Reshaping a minibinder against a Vibrionales N-acetyltransferase domain

We start with a 71-residue minibinder that lays its first helix, and the long loop after it, against an N-acetyltransferase domain-containing protein from Vibrionales. Every structure and binding outcome here is predicted by computation, not measured.

The target sequence: MLEWRIKKFDQLTVHELYAFLRQRVEIFIVEFNEPYSDLDGKDTHPETYHVMGFDGDKLVAYSRIMPQKLGYPVEVLPLIEGNANDVCIGRVIVDKDYRGKQVGFELMQVSFDATTRLFPQETIFISAQEHLKEYYGKFGFKVVTDRYYEDGCKMLGLRYTPAKALETHSLG

The starting binder: GFENLEFTEEEMDELEDFLSILALYTGDAGMFPIRSRKLRQLSKREYYPDVPEEIFDEFIAFLKKVERRNQ

This is the structural model for those sequences.
Amino acid sequence: MLEWRIKKFDQLTVHELYAFLRQRVEIFIVEFNEPYSDLDGKDTHPETYHVMGFDGDKLVAYSRIMPQKLGYPVEVLPLIEGNANDVCIGRVIVDKDYRGKQVGFELMQVSFDATTRLFPQETIFISAQEHLKEYYGKFGFKVVTDRYYEDGCKMLGLRYTPAKALETHSLG
Amino acid sequence: GFENLEFTEEEMDELEDFLSILALYTGDAGMFPIRSRKLRQLSKREYYPDVPEEIFDEFIAFLKKVERRNQ
Repeated sequence: MLEWRIKKFDQLTVHELYAFLRQRVEIFIVEFNEPYSDLDGKDTHPETYHVMGFDGDKLVAYSRIMPQKLGYPVEVLPLIEGNANDVCIGRVIVDKDYRGKQVGFELMQVSFDATTRLFPQETIFISAQEHLKEYYGKFGFKVVTDRYYEDGCKMLGLRYTPAKALETHSLG
Repeated sequence: GFENLEFTEEEMDELEDFLSILALYTGDAGMFPIRSRKLRQLSKREYYPDVPEEIFDEFIAFLKKVERRNQ
């Protein structure tokens, strides 16, 4: 059973901060073999939340929830001009020793539930590799952009629209 | 194993289809190392305990076909 912690930057212990930053370096830079500036200035925003899944003392799952407009990768901005008002989930990580054990589903469920509680009635955006569109589709995400590229990877912008937001939109 | 395989564009599309299917069975979005050098690790049966044997065997057969073309 994983222990889930969801915290703003100012609520993190230094050990929690080190743990997820190390995990992001190990996965996104070292494992993917792709140099880029993972510390993008968005981790310290007062409305950013860090989702952490622990097995004892070991961080094994992580995601980042960013408030409206903050979380878009620069590559997607031309594709969503005028419609860029989503809360974003990103930096989705499962520790390599915990893959194939449904931890990714649990992480996504925890992240989704936290986002809808913390940002009620807001749409949610994920920049995802194209082959994951069916995976995120299981959570109700729909494709909302054409293909774009991040570091040579085929990407799609995906959005979840809560039922209350759909009702508000239709009253226009 | 399957280290350092070079994929044609069509083979990359087929690889992505397999990785999509495996993600749906395992529940892990983090198993998508298209640019990763970890394909050998991902070809091990123990990483996919819930995947039907037929699907895993098709994945391995695809990787072996690509490997033969790389020779």

Along the binder's helix, Asp13 and Glu16 form salt bridges with target Lys154, while Glu16, Leu19 and Ser20 gather around target His131. Where the helix ends, the chain passes target Gln102 and Tyr135, and the loop runs on toward target Glu31 and Glu34. Each round mutates the binder and is compared with the parent sequence, the best design so far.

We begin with alanine 29 to lysine, and predicted binding is weaker. Binder Ala29 sits just past the helix, against target Tyr135. With lysine there, the binder cannot be placed reliably, perhaps because a long, charged chain fits poorly beside that ring.

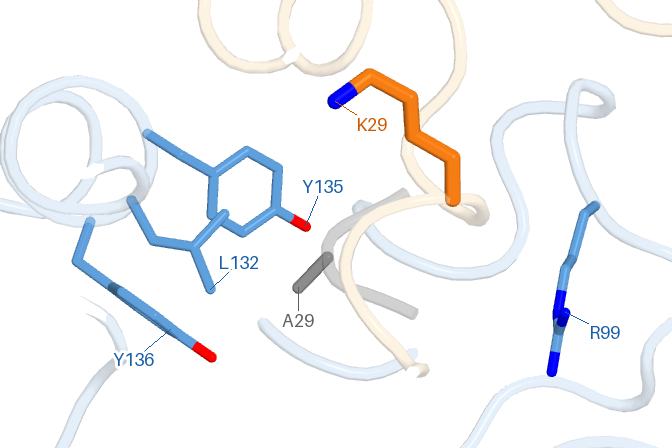
Alanine 29 to lysine, overlaid on the parent's pose, with the old side chain gray, the new one orange, and target Arg99, Leu132, Tyr135 and Tyr136 blue. Only one of the repeated predictions is pictured each time, with dashes for its possible hydrogen bonds; the text follows the consensus of the predictions, so the two can differ.

Round two combines aspartate 13 to glutamate, alanine 29 to serine and arginine 37 to lysine, for a predicted loss. In the parent sequence, these positions respectively pair with target Lys154, rest on Tyr135 and graze Glu31. The mutations look mild, yet no dependable pose emerges, and we cannot single out a cause.

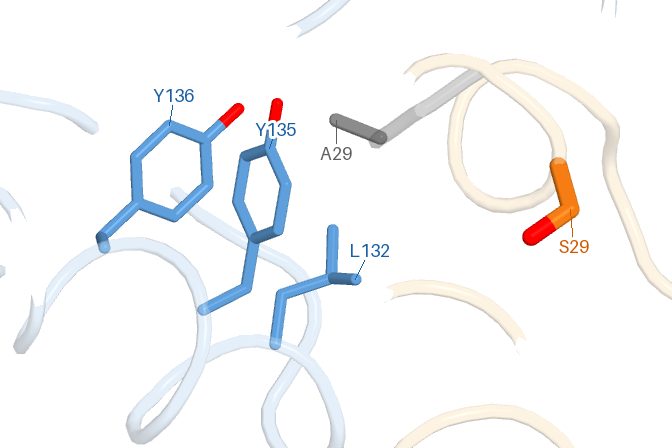
Alanine 29 to serine, overlaid on the parent's pose beside target Leu132, Tyr135 and Tyr136.

Next, proline 33 to asparagine brings a predicted gain. The loop proline had no lasting contact, whereas asparagine lies against target Phe32 and hydrogen-bonds to target Gln129. Next door, binder Ile34 picks up target Gln129 and Cys153. A polar amide and a freer backbone plausibly help the loop settle. We carry Asn33 forward.

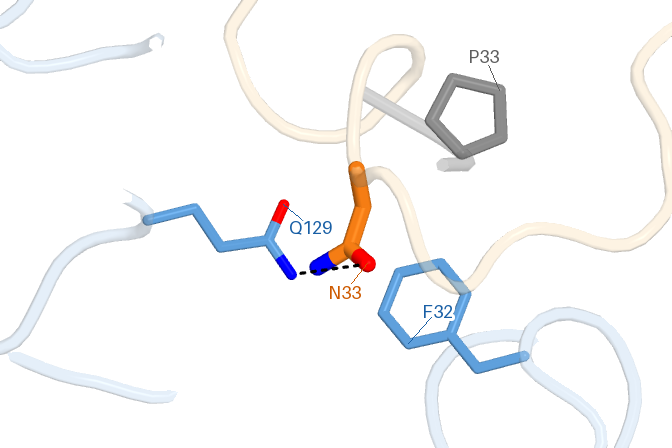
Proline 33 to asparagine, with target Phe32 and Gln129.

With alanine 23 to aspartate, alanine 29 to lysine and arginine 37 to tyrosine together, predicted binding is far weaker. Both alanines lay near target Tyr135, and binder Arg37 shared a backbone hydrogen bond with target Glu31. The new pose is uncertain. Putting charges into a largely nonpolar patch is a likely cost, though the tyrosine may contribute.

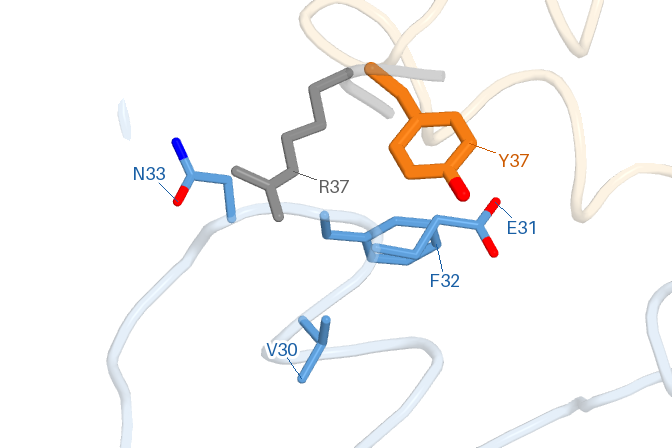
Arginine 37 to tyrosine, overlaid on the parent's pose near target Glu31, Phe32 and Asn33.

Round five, glutamate 16 to threonine, gives a large predicted loss. From the helix, the glutamate lay against target His131 and paired with target Lys154, and without it no convincing pose appears. Threonine is short, uncharged and less suited to a helix, so it probably cannot do the same work.

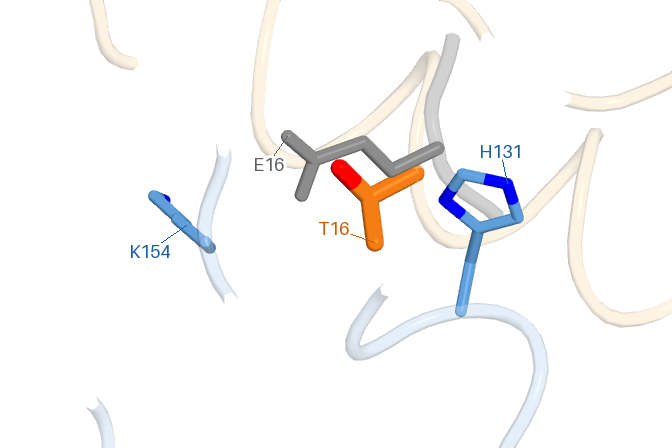
Glutamate 16 to threonine, with target His131 and Lys154.

Changing glutamine 41 to proline makes predicted binding stronger. The loop glutamine only brushed target Glu31 and Arg99, while proline rests on that glutamate. Binder Ile34 also reaches target Glu150 and Met155, although some hydrogen bonds near the helix's end disappear. Proline's ring may hold the loop in a useful shape. Pro41 joins the parent sequence.

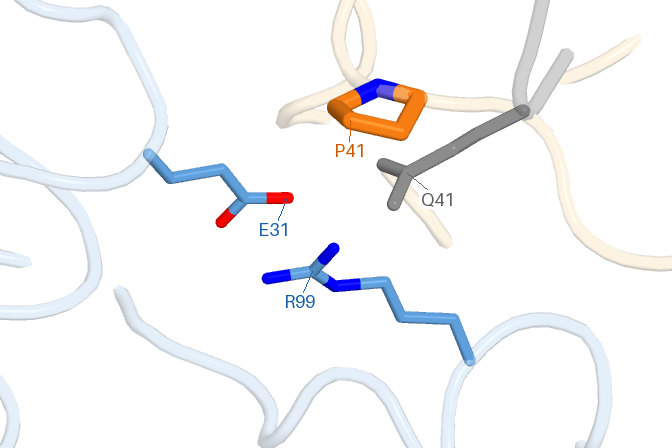
Glutamine 41 to proline, with target Glu31 and Arg99.

Round seven brings alanine 29 to proline, serine 43 to asparagine and tyrosine 47 to alanine, and the predicted gain is large. Binder Pro29 keeps the alanine's contacts with target Leu132 and Tyr135, possibly stiffening the turn. Binder Asn43 hydrogen-bonds to the backbone of target Lys96, where serine had no steady partner, and position 47 still only skims the target. We cannot divide the credit, and all three mutations go forward.

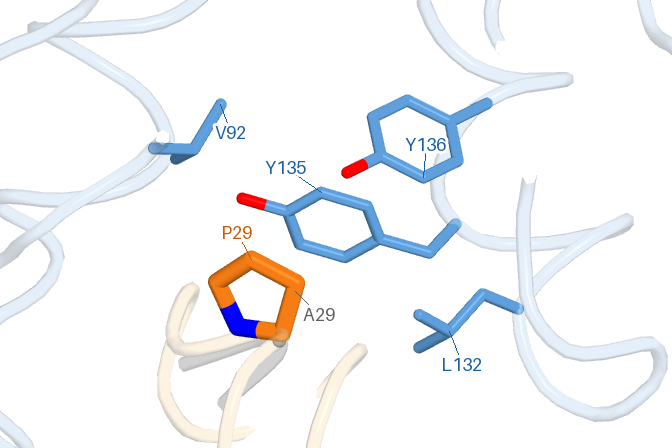
Alanine 29 to proline, with target Val92, Leu132, Tyr135 and Tyr136.

Now take alanine 23 to proline, proline 29 to leucine and proline 41 to aspartate. Predicted binding is much weaker. The original residues rested on target Tyr135, Leu132 and Glu31, and the variant has no trustworthy placement. Proline could disrupt the helix, leucine could crowd the turn, and aspartate could repel target Glu31, but these effects are not separated.

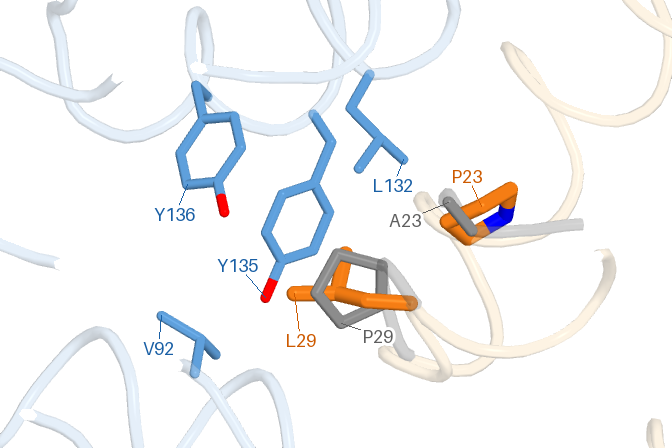
Proline 29 to leucine and alanine 23 to proline, with target Val92, Leu132, Tyr135 and Tyr136.

Leucine 24 to methionine leaves predicted binding about the same. From the helix, either side chain lies against target Glu134, Tyr135 and Lys138, suggesting that a nonpolar chain of this size is enough. The parent sequence keeps leucine.

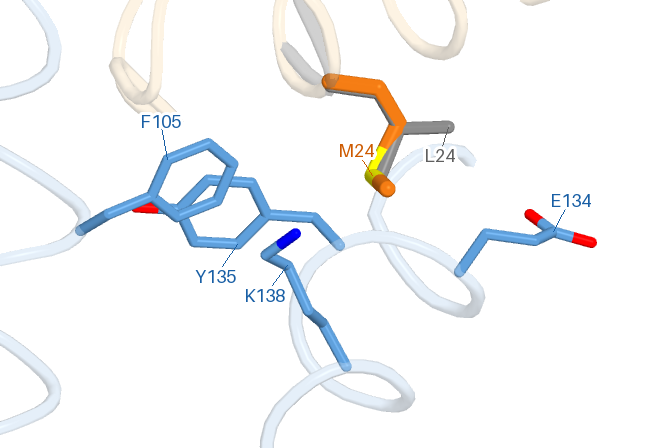
Leucine 24 to methionine, with target Phe105, Glu134, Tyr135 and Lys138.

In round ten, glycine 27 to leucine produces a large predicted loss. The glycine sits where helix becomes loop, its backbone hydrogen-bonded to target Tyr135, and the leucine variant finds no reliable pose. Glycine allows bends that other residues resist, and this corner may need one.

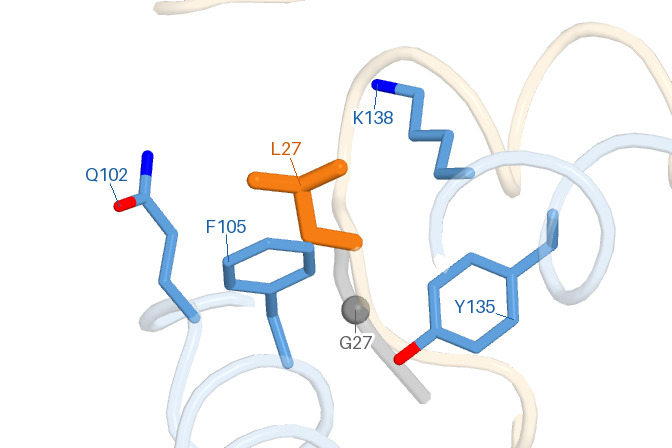
Glycine 27 to leucine, with target Gln102, Phe105, Tyr135 and Lys138.

Further along the loop, arginine 40 to isoleucine makes predicted binding far weaker. The arginine stretched across target Glu31, Phe32 and Arg99, despite sharing a positive charge with the last. Isoleucine retains only target Glu31, and binder Ile34 loses target Glu150 and Met155. Reach seems to matter more than relieving the repulsion.

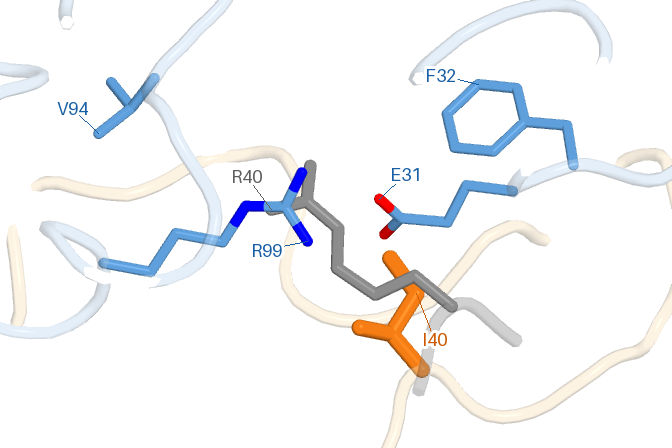
Arginine 40 to isoleucine, with target Glu31, Phe32, Val94 and Arg99.

Arginine 37 to lysine, now on its own, makes essentially no predicted difference. Both residues hydrogen-bond to the backbone of target Asp151 and lean on target Cys153, so either long, positive chain appears to serve this loop position. Arginine stays.

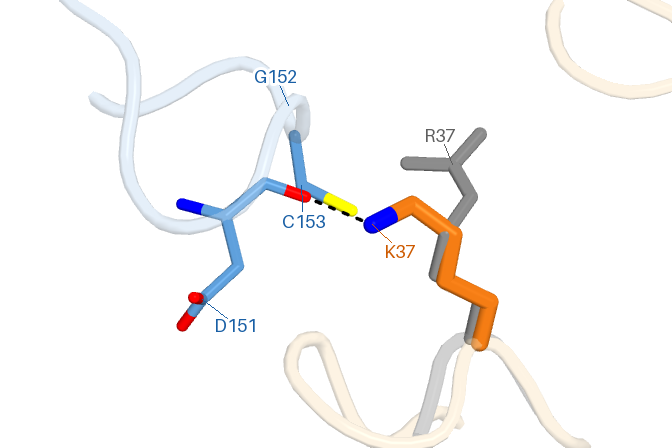
Arginine 37 to lysine, with target Asp151, Gly152 and Cys153.

Round thirteen is glycine 27 to phenylalanine, a large predicted loss. Where glycine offered only a backbone hydrogen bond, the ring nestles among target Val92, Phe105, Met108, Leu132 and Tyr135. That looks attractive, but binder Glu16, Leu24 and Thr26 lose their packing against target His131, Tyr135 and Gly100, respectively. Filling the pocket apparently unseats the helix.

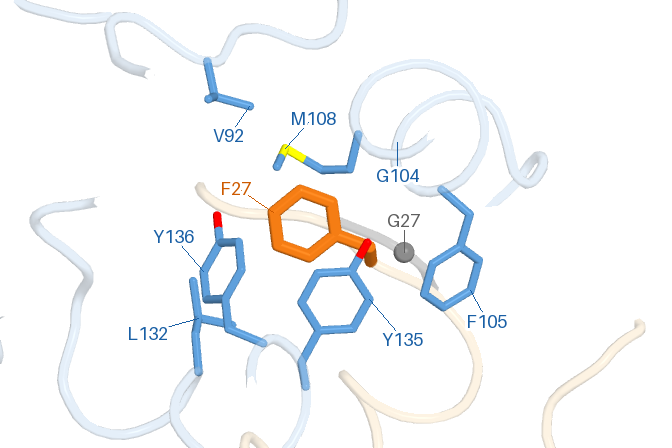
Glycine 27 to phenylalanine, with target Val92, Phe105, Met108, Leu132 and Tyr135.

At the helix's end, threonine 26 to aspartate sharply weakens predicted binding. Threonine rested on target Gly100 and made a backbone-to-backbone hydrogen bond with target Gln102. Aspartate trades these for a hydrogen bond to that glycine's backbone. Binder Asp28 gains a salt bridge with target Arg99, which seemingly cannot replace the close backbone fit.

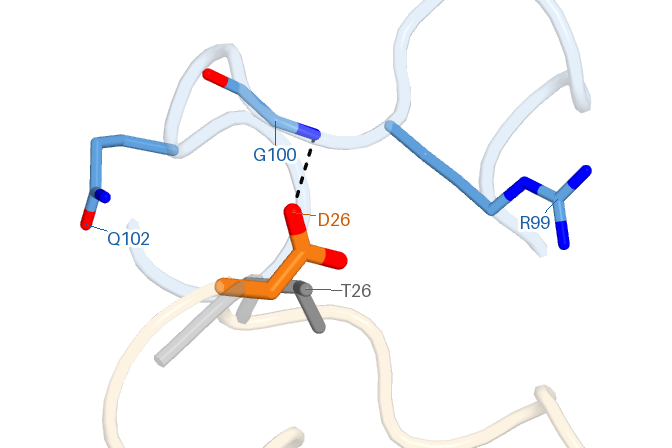
Threonine 26 to aspartate, with target Arg99, Gly100 and Gln102.

Then come phenylalanine 32 to tyrosine, isoleucine 34 to valine and arginine 37 to tyrosine, with a large predicted loss. Binder position 32 loses its backbone hydrogen bond to target Gln129. The shorter valine hardly reaches the surface that isoleucine covered, and binder Tyr37 bonds to the target's backbone but gives up target Cys153. The loop seems to loosen, though no one mutation can be blamed.

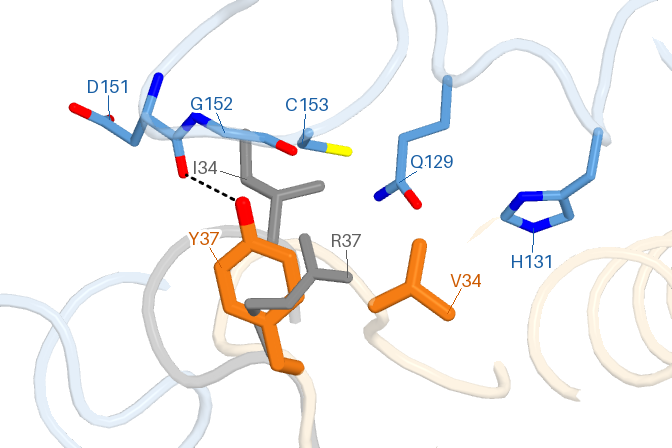
Isoleucine 34 to valine and arginine 37 to tyrosine, with the parent overlaid on the new pose near target Gln129, His131, Asp151 and Cys153.

For tyrosine 48 to glutamate, predicted binding is weaker. This loop tyrosine lay against target Gly100, while glutamate merely grazes target Lys101. A flat ring probably covers the exposed backbone at a glycine better than a charged chain can.

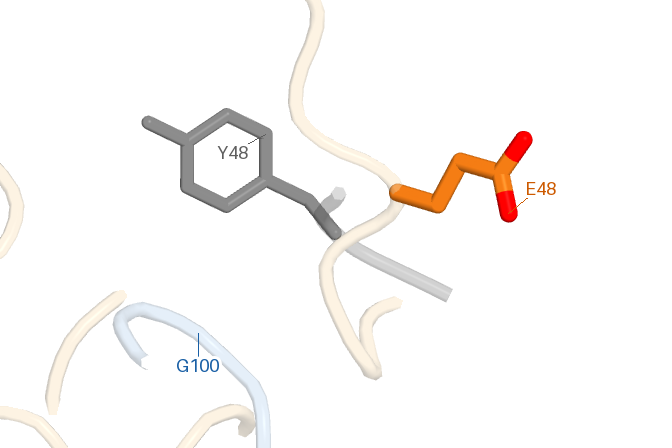
Tyrosine 48 to glutamate, with target Gly100.

Round seventeen tries arginine 40 to glutamate, and the result is a predicted loss. We might expect attraction to target Arg99, but glutamate abandons the arginine's contacts and only brushes target Lys96. Again, lost reach is a reasonable reading, although the contacts do not explain why isoleucine fares worse.

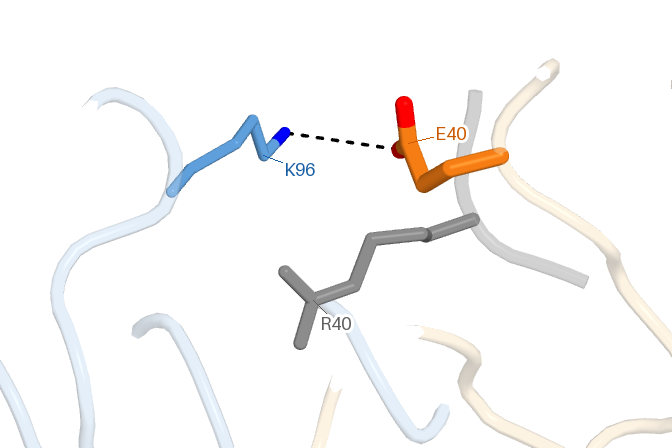
Arginine 40 to glutamate, with the parent overlaid on the new pose near target Lys96.

Combining glycine 27 to phenylalanine, proline 29 to alanine and lysine 38 to histidine leaves predicted binding far weaker. The ring again lodges by target Phe105 and Met108, binder position 29 loses target Leu132 and Tyr135, and position 38 stays marginal. The binder shifts, and its Thr26 loses the backbone bond to target Gln102. This resembles the result for phenylalanine alone, though the other mutations may contribute.

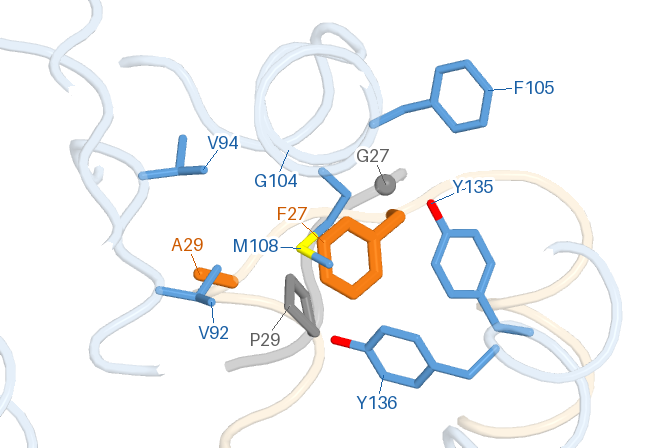
Glycine 27 to phenylalanine and proline 29 to alanine, with target Val92, Phe105, Met108 and Tyr135.

The best design overall is therefore the one from round seven, carrying Pro29, Asn33, Pro41, Asn43 and Ala47. Its interface is modelled with confidence, and its predicted binding is far stronger than the starting design's.

Its sequence: GFENLEFTEEEMDELEDFLSILALYTGDPGMFNIRSRKLRPLNKREAYPDVPEEIFDEFIAFLKKVERRNQ

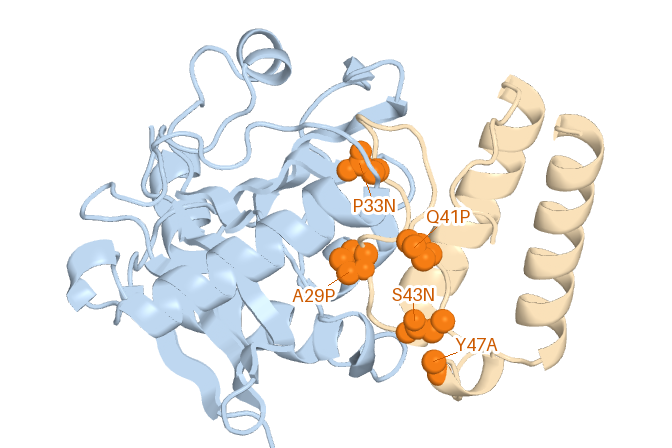
The whole final complex, with the target pale blue, the binder pale orange, and side chains that differ from the start as orange spheres.

So what does this target want from a binder? On the helix, the predictions favor glutamate at 16, reaching target His131 and Lys154, and leucine or methionine at 24, against target Tyr135. At the corner they favor a compact run: threonine at 26, glycine at 27 and a small nonpolar residue at 29, proline in the best design.

In the loop, they favor asparagine at 33, proline at 41, long positive chains at 37 and 40, and tyrosine at 48. Binder Ile34, spread across target Gln129, Glu150, Cys153 and Met155, and binder Asn43, bonded to target Lys96, also belong to the favored interface, though neither position is tested alone. The predictions argue against bulk at 27, charge at 26 or 29, and shorter side chains at 16 or 40. On this surface, new contacts are not expected to help when they displace the ones that seat the helix and loop.